Side-chain swaps in a minibinder against an Aerococcus DUF2089 protein

The target is a DUF2089 domain-containing protein from Aerococcus, or possibly one domain of it.

Target sequence: MYWFHYLTIEERKFLKIFILSAGSIKKTSKAYYQSYKKTRKMLDQIIQKIHYFETEDYDYLVMELKDLHQAEDISDTVLRRLLDVHQKYNCS

Starting binder sequence: NPEENEIDGSDNLTPAERHRWRQTVIYLLRIVIEAAAEAMRQTSSRGERAFLRELYDASRALLAQGEREGRAYRAANQ

Computed backbone of the complex, before any changes:
């Protein structure tokens, strides 16, 4: 439900700057001192993430596991194993 | 400078491509407005609430601009 809380701090700041830049990738890239291509990629990734959460009943356990992995609290191996177990249980 | 004030994804968009980008940005803005409002209700942090208020206000303003631009595009292409 509260997908906004699953955006990283950097993603939230990027989104704010993009909006303050009138939805312009060019102005955003200048504000971030980075290339147009990298700036567009960052935005596209955020939009895909938002589309996923707005159009699906997303699984909060999956999101929490991914957050733990991003924070390096669990390894790639532990993440994959837990996701595999979770998927088997929910796919019945 | 039109490119500095206009919703676009690059300098070289055709008018039709710019209209599609505008619709994408409008969709994003509606989602951000709703999410910022929800997050403001949930946060106990003054700093986070201030950030969210700014995001909300900027998103509302840009949405209004995008809808005006969209109406102008459609009128020009009747």
């Amino acid at each position: 439900m509260y997908w906004f809380h699953y955006l990283t701090i950097e993603e939230r700041k990027f989104l704010k700057i993009f909006i303050l830049s009138a939805g312009s990738i060019k102005k955003t890239s200048k504000a971030y001192y980075q290339s147009y291509k990298k700036t567009r990629k960052m935005l596209d990734q955020i939009i895909q993430k938002i589309h996923y959460f707005e159009t699906e009943d997303y699984d909060y356990l999956v999101m929490e596991l991914k957050d733990l992995h991003q924070a390096e609290d669990i390894s790639d191996t532990v993440l994959r194993r837990l996701l595999d177990v979770h998927q088997k249980y929910n796919c019945s | 400078n039109p490119e500095e004030n206009e919703i676009d994804g690059s300098d070289n968009l055709t008018p039709a491509e710019r209209h599609r980008w505008r619709q994408t940005v409008i969709y994003l803005l509606r989602i951000v407005i709703e999410a910022a409002a929800e997050a403001m209700r949930q946060t106990s942090s003054r700093g986070e609430r201030a950030f969210l208020r700014e995001l909300y206000d900027a998103s509302r303003a840009l949405l209004a601009q995008g809808e005006r631009e969209g109406r102008a595009y459609r009128a020009a292409n009747q």

All structures here, and all effects judged from their interfaces, are computer predictions rather than measurements.

Q: Round 1 makes the swap L55N in the second helix of the starting binder. What happens?

A: Binding is predicted to weaken greatly. L55 lies against the target's F4 and K16, whereas the asparagine variant cannot be placed on the target with any certainty. A polar amide is probably a poor substitute for leucine beside an aromatic ring and the hydrocarbon stem of a lysine. The starting binder remains the best design so far.

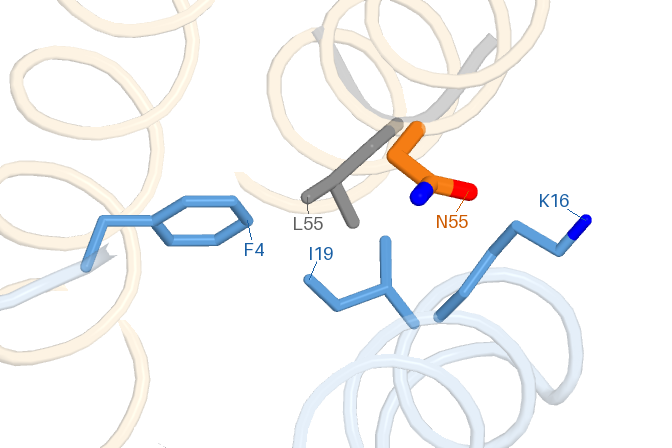
L55N laid onto the earlier design's pose, with the old side chain gray, the new one orange and target residues F4, K16 and I19 blue. Here and below, any dashes link polar atoms that lie close in one sampled model; the text counts only contacts that most of the models share.

Q: In round 2, what does Y27W do in the binder's first helix?

A: The variant is predicted to bind more tightly. Tyrosine rests against target H51, while tryptophan reaches target I47, and its larger ring may cover this nonpolar patch better. Elsewhere, binder E38 gains a contact with target M1, and binder V32 loses one with target I19. Y27W is carried forward.

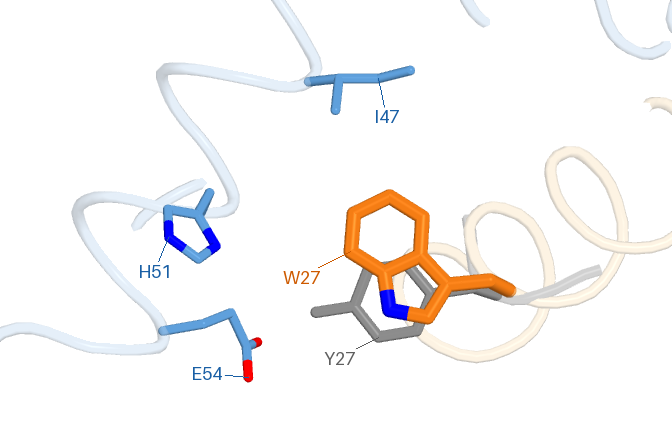
Y27W with target residues I47, H51 and E54.

Q: Round 3 tries V25H, also in the first helix. How does it compare with the best design so far?

A: It is predicted to bind far more weakly. Valine fits against F18 and G23 of the target, and with histidine no reliable bound arrangement emerges. The spot seems too tight and too hydrophobic for a larger, polar ring. V25 stays.

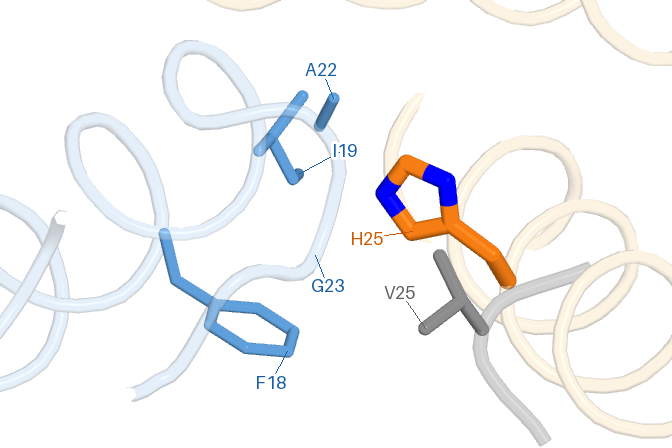
V25H with target residues F18, I19, A22 and G23.

Q: What follows from W21Y, the first-helix swap of round 4?

A: Predicted binding is about the same. W21 touches target F18, I25 and L43 and hydrogen-bonds to the backbone of target G23, while tyrosine keeps only the hydrogen bond. Binder V25 and L28 also lose touch with F18, and binder E38 moves from target M1 to Y2. The contacts do not explain why so much lost packing costs so little. W21 is retained.

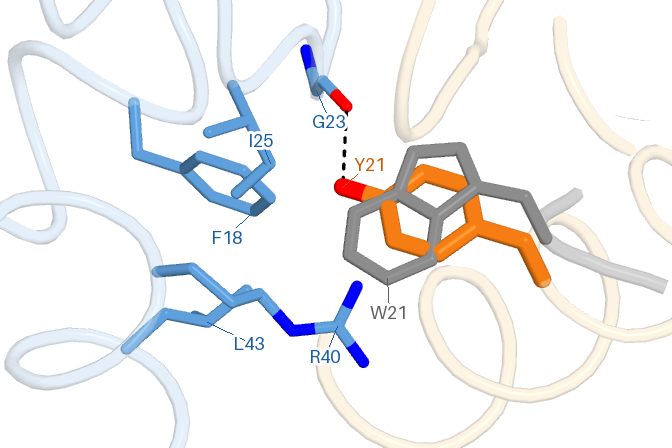
W21Y with target residues F18, G23, I25, R40 and L43.

Q: Round 5 puts A35L into the first helix. What is the effect?

A: The swap is predicted to weaken binding. Alanine sits against both W3 and F4 of the target, but leucine meets only W3, and binder V25 loses its contact with target F18. A methyl group may be all that fits here, with extra bulk nudging the helix out of place. A35 is kept.

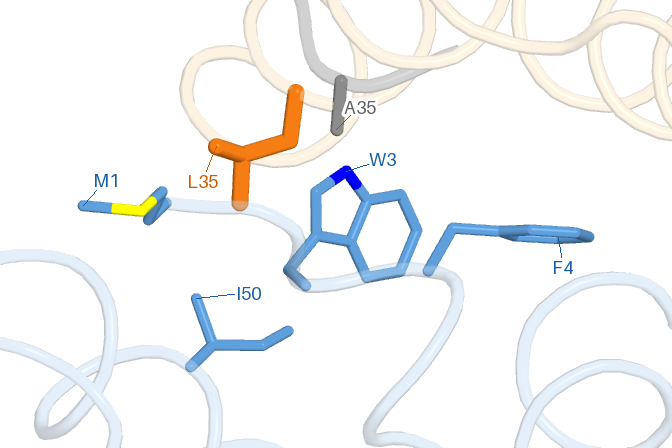
A35L with target residues M1, W3, F4 and I50.

Q: Round 6 moves to the binder's N-terminal loop with G9W. How does it fare?

A: Weaker binding is predicted. Glycine only grazes target Y36, while tryptophan lies against target S24, and binder E6 now meets Y36. The added contacts do not account for the result, though the loop may need the flexibility or small size of glycine. The swap is dropped.

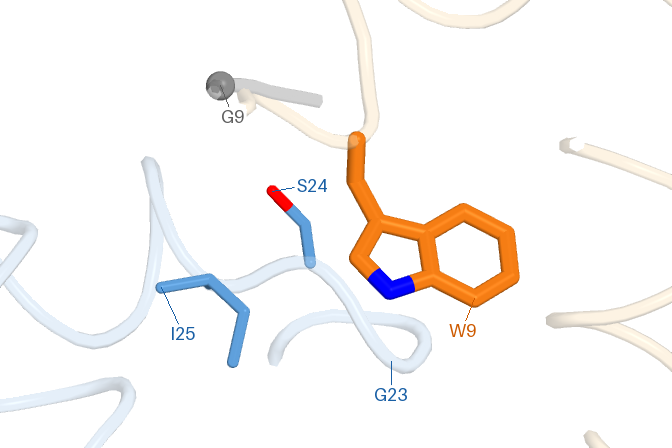
G9W, with the old binder laid onto the new pose, beside target residues G23, S24 and I25.

Q: What does S59R, in the second helix, do in round 7?

A: It is predicted to weaken binding sharply. The small serine lies against target I19, and the arginine variant has no dependable docked position. A long, charged side chain probably cannot be accommodated against this hydrophobic part of the target. S59 stays.

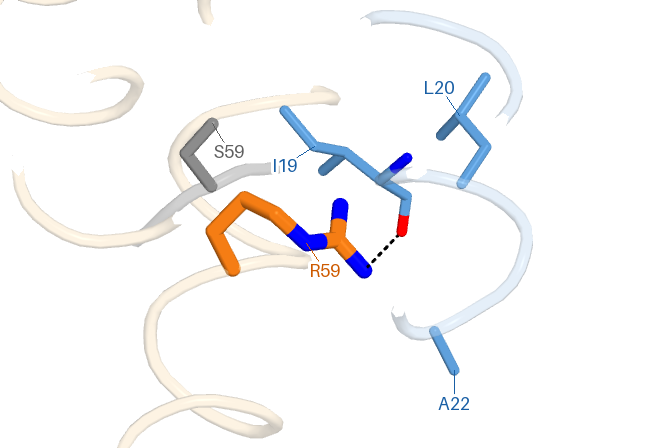
S59R with target residues I19, L20 and A22.

Q: Round 8 tests L29I in the first helix. What is the outcome?

A: Predicted binding hardly changes. Leucine touches target I19, whereas isoleucine makes no consistent contact with the target. This contact may contribute little, perhaps because other binder residues, such as L62, also cover I19. The best design so far keeps L29.

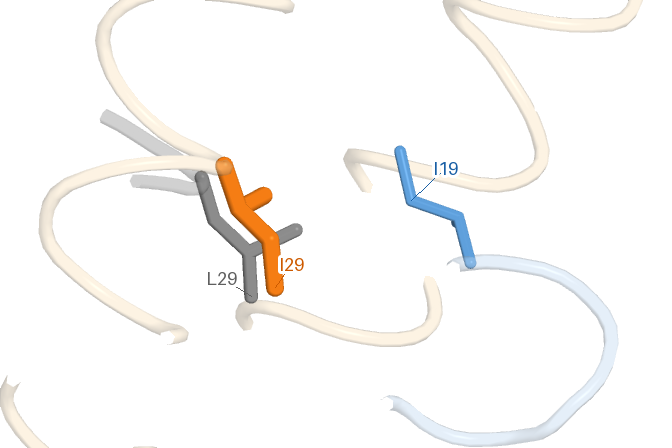
L29I with target residue I19.

Q: In round 9, the N-terminal loop receives D8G. What happens?

A: This swap is predicted to strengthen binding. A backbone hydrogen bond from D8 to target Y36 gives way to one between the backbones of G8 and target A22. Nearby, binder S10 settles against target K27, and binder D11 both touches and hydrogen-bonds to target S24. Glycine allows backbone angles that other residues disfavor, which may let the loop fit more closely. D8G joins Y27W in the best design so far.

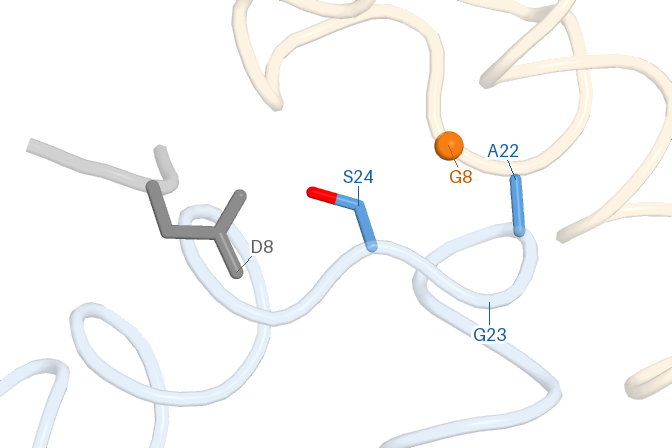
D8G, with the old binder laid onto the new pose, beside target residues A22, G23 and S24.

Q: Round 10 reverses a charge in the same loop with E6R. What is the result?

A: The variant is predicted to bind about as tightly as before. Glutamate and arginine each merely brush target A22, so the charge probably has no close partner to attract or repel. The swap is not kept.

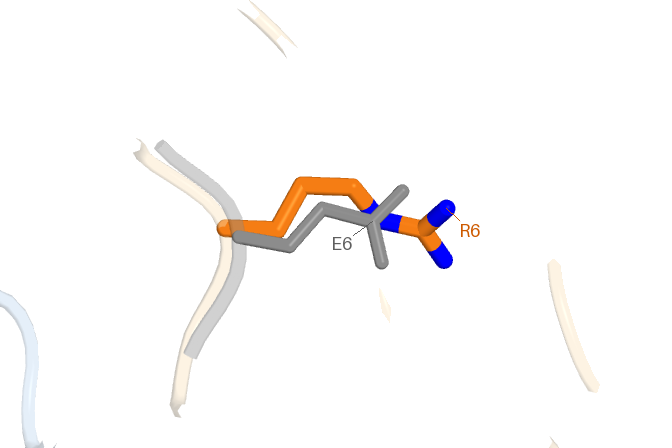
E6R, with no target residue close enough to be drawn.

Q: How does E54Q, in the binder's second helix, fare in round 11?

A: It leaves predicted binding essentially unchanged. Binder E54 lies along target K16 and forms a salt bridge with it. Glutamine keeps the packing and offers a hydrogen bond instead, which appears to be an adequate replacement. The binder retains E54.

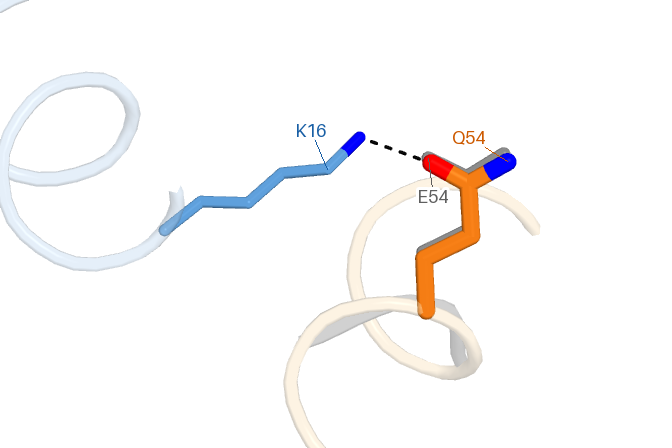
Binder swap E54Q with target residue K16.

Q: Round 12 tries E6Y in the loop. What does an aromatic ring do here?

A: No real change in binding is predicted. Like glutamate, tyrosine only skims target A22. Acidic, basic and aromatic side chains all behave alike at position 6, suggesting that it adds little to the interface. E6 stays.

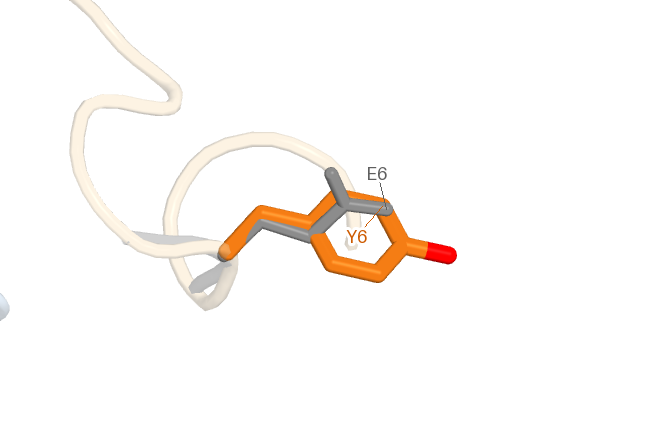
E6Y, with no target residue near enough to be shown.

Q: What comes of N5D, the loop swap of round 13?

A: Predicted binding stays level. Asparagine and aspartate both make only glancing contact with target A22 and K27. The new negative charge forms no salt bridge with the lysine, possibly because this end of the loop is loosely held. N5 is retained.

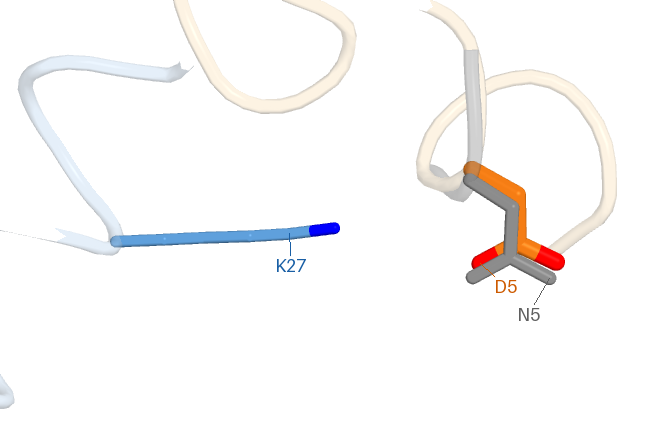
N5D with target residue K27.

Q: Round 14 makes N5T at the same position. How does it compare?

A: Binding is predicted to be much the same. Threonine gives up even the faint contacts that asparagine has with target A22 and K27, which suggests that they are worth little. The best design so far is unchanged.

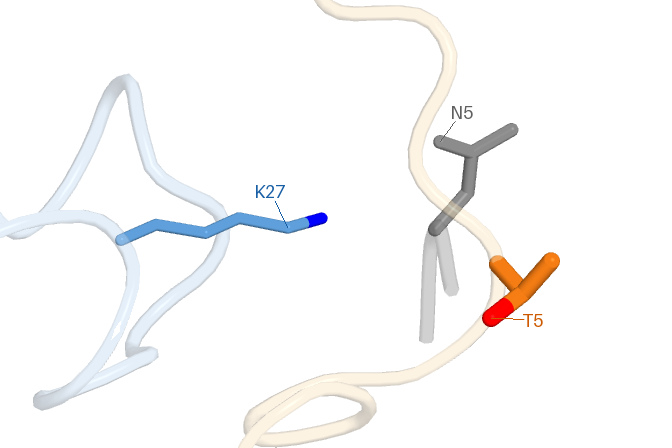
N5T with target residue K27.

Q: Round 15 introduces I31R in the first helix. What is the effect?

A: Tighter binding is predicted. Isoleucine contacts W3, I50 and E54 of the target, and arginine preserves these contacts while adding a salt bridge to target E54. Binder A39 also comes to rest on target F4. The arginine's hydrocarbon stem probably does the work of isoleucine, while its charged tip pairs with the acid beside the hydrophobic patch. I31R is carried forward with D8G and Y27W.

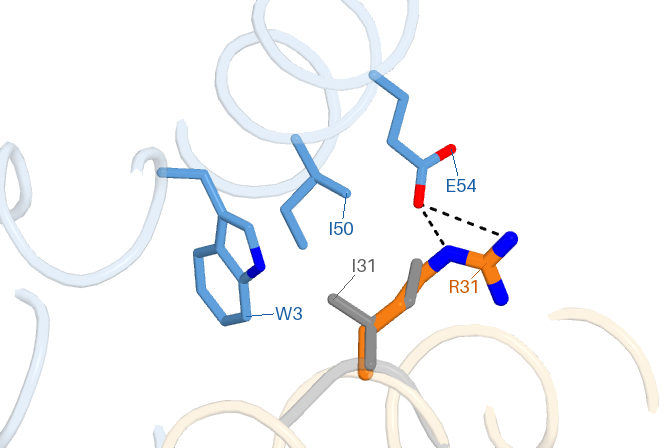
I31R with target residues W3, I50 and E54.

Q: In round 16, what does L62F do in the second helix?

A: The variant is predicted to bind more weakly. Leucine meets target I19 and A22, and phenylalanine touches both as well as target G23. The contacts alone do not explain the loss, but a rigid ring may crowd the place where the target's helix turns into a loop. L62 stays.

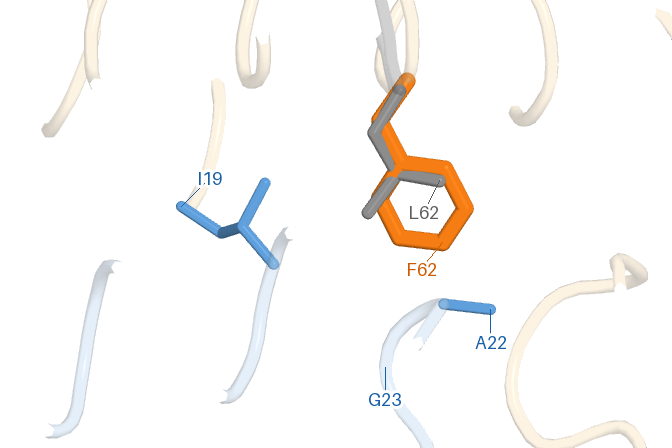
L62F with target residues I19, A22 and G23.

Q: Round 17 places L28K in the first helix. What happens?

A: Much weaker binding is predicted. Leucine nestles against target L15 and F18, whereas lysine turns toward target L43 and I47 and forms a salt bridge with target D44. Binder V25 loses target F18, and binder W27 loses the contacts it has by now with target I50 and H51. The salt bridge apparently cannot repay the disruption of the hydrophobic center. L28 is kept.

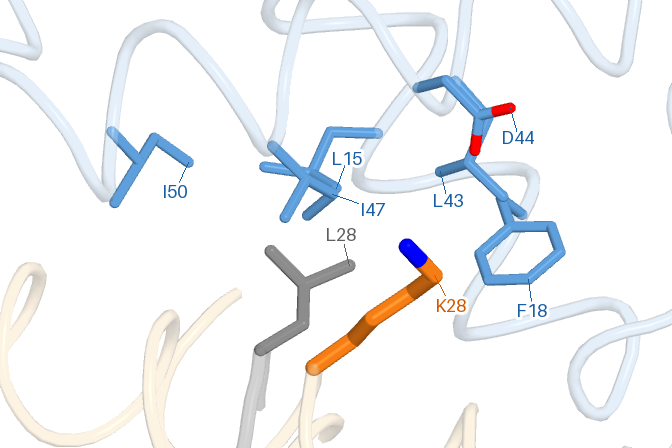
L28K with target residues L15, F18, L43, D44, I47 and I50.

Q: Round 18 tests P15E, near the start of the first helix. How does it fare?

A: The swap is predicted to leave binding about where it is. Neither proline nor glutamate keeps up a contact with the target, so the position seems to lie outside the interface. Binder E38 loses its contact with target M1 at no evident cost. P15 stays.

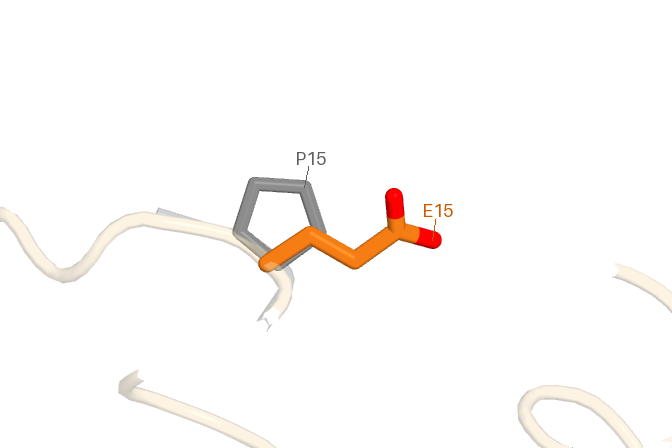
P15E, with no target residue close enough to be drawn.

The best design overall is D8G/Y27W/I31R. It is predicted to bind far more tightly than the starting binder, and its interface is modelled with confidence.

Final sequence: NPEENEIGGSDNLTPAERHRWRQTVIWLLRRVIEAAAEAMRQTSSRGERAFLRELYDASRALLAQGEREGRAYRAANQ

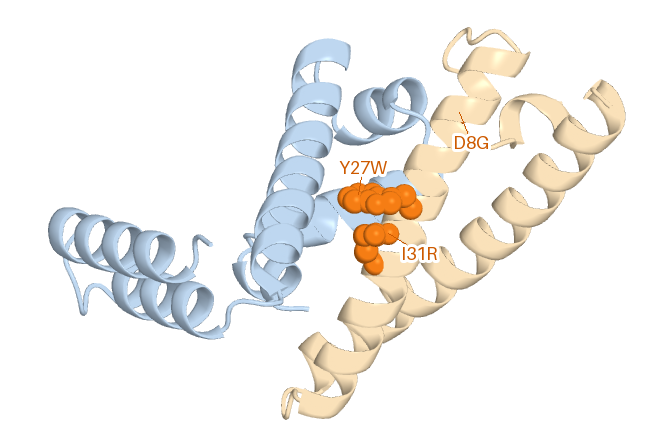
The whole final complex, with the target pale blue, the binder pale orange and the changed residues of D8G/Y27W/I31R as orange spheres.

For this target, the predictions favor a binder with a closely fitted hydrophobic center: V25 and L28 against target F18, L28 and L55 against target L15, and L55 also against target F4 and K16. The polar or charged swaps tried at these three positions are all predicted to weaken binding greatly, even when one adds a salt bridge. Around the center, size appears to matter. Small side chains are favored at binder positions 35 and 59, and leucine over phenylalanine at 62.

The predicted gains come from a large aromatic ring at binder position 27, beside target I47, I50 and H51, and from an arginine at 31 that keeps its packing while pairing with target E54. In the binder's loop, the predictions favor glycine at 8, close to the backbone of target A22, and glycine over tryptophan at 9. Binder positions 5, 6 and 15 are indifferent to the swaps tried, and 21, 29 and 54 tolerate conservative ones. The changes to avoid are polarity in the center, bulk in the tight spots and any charge pair gained at the expense of hydrophobic packing.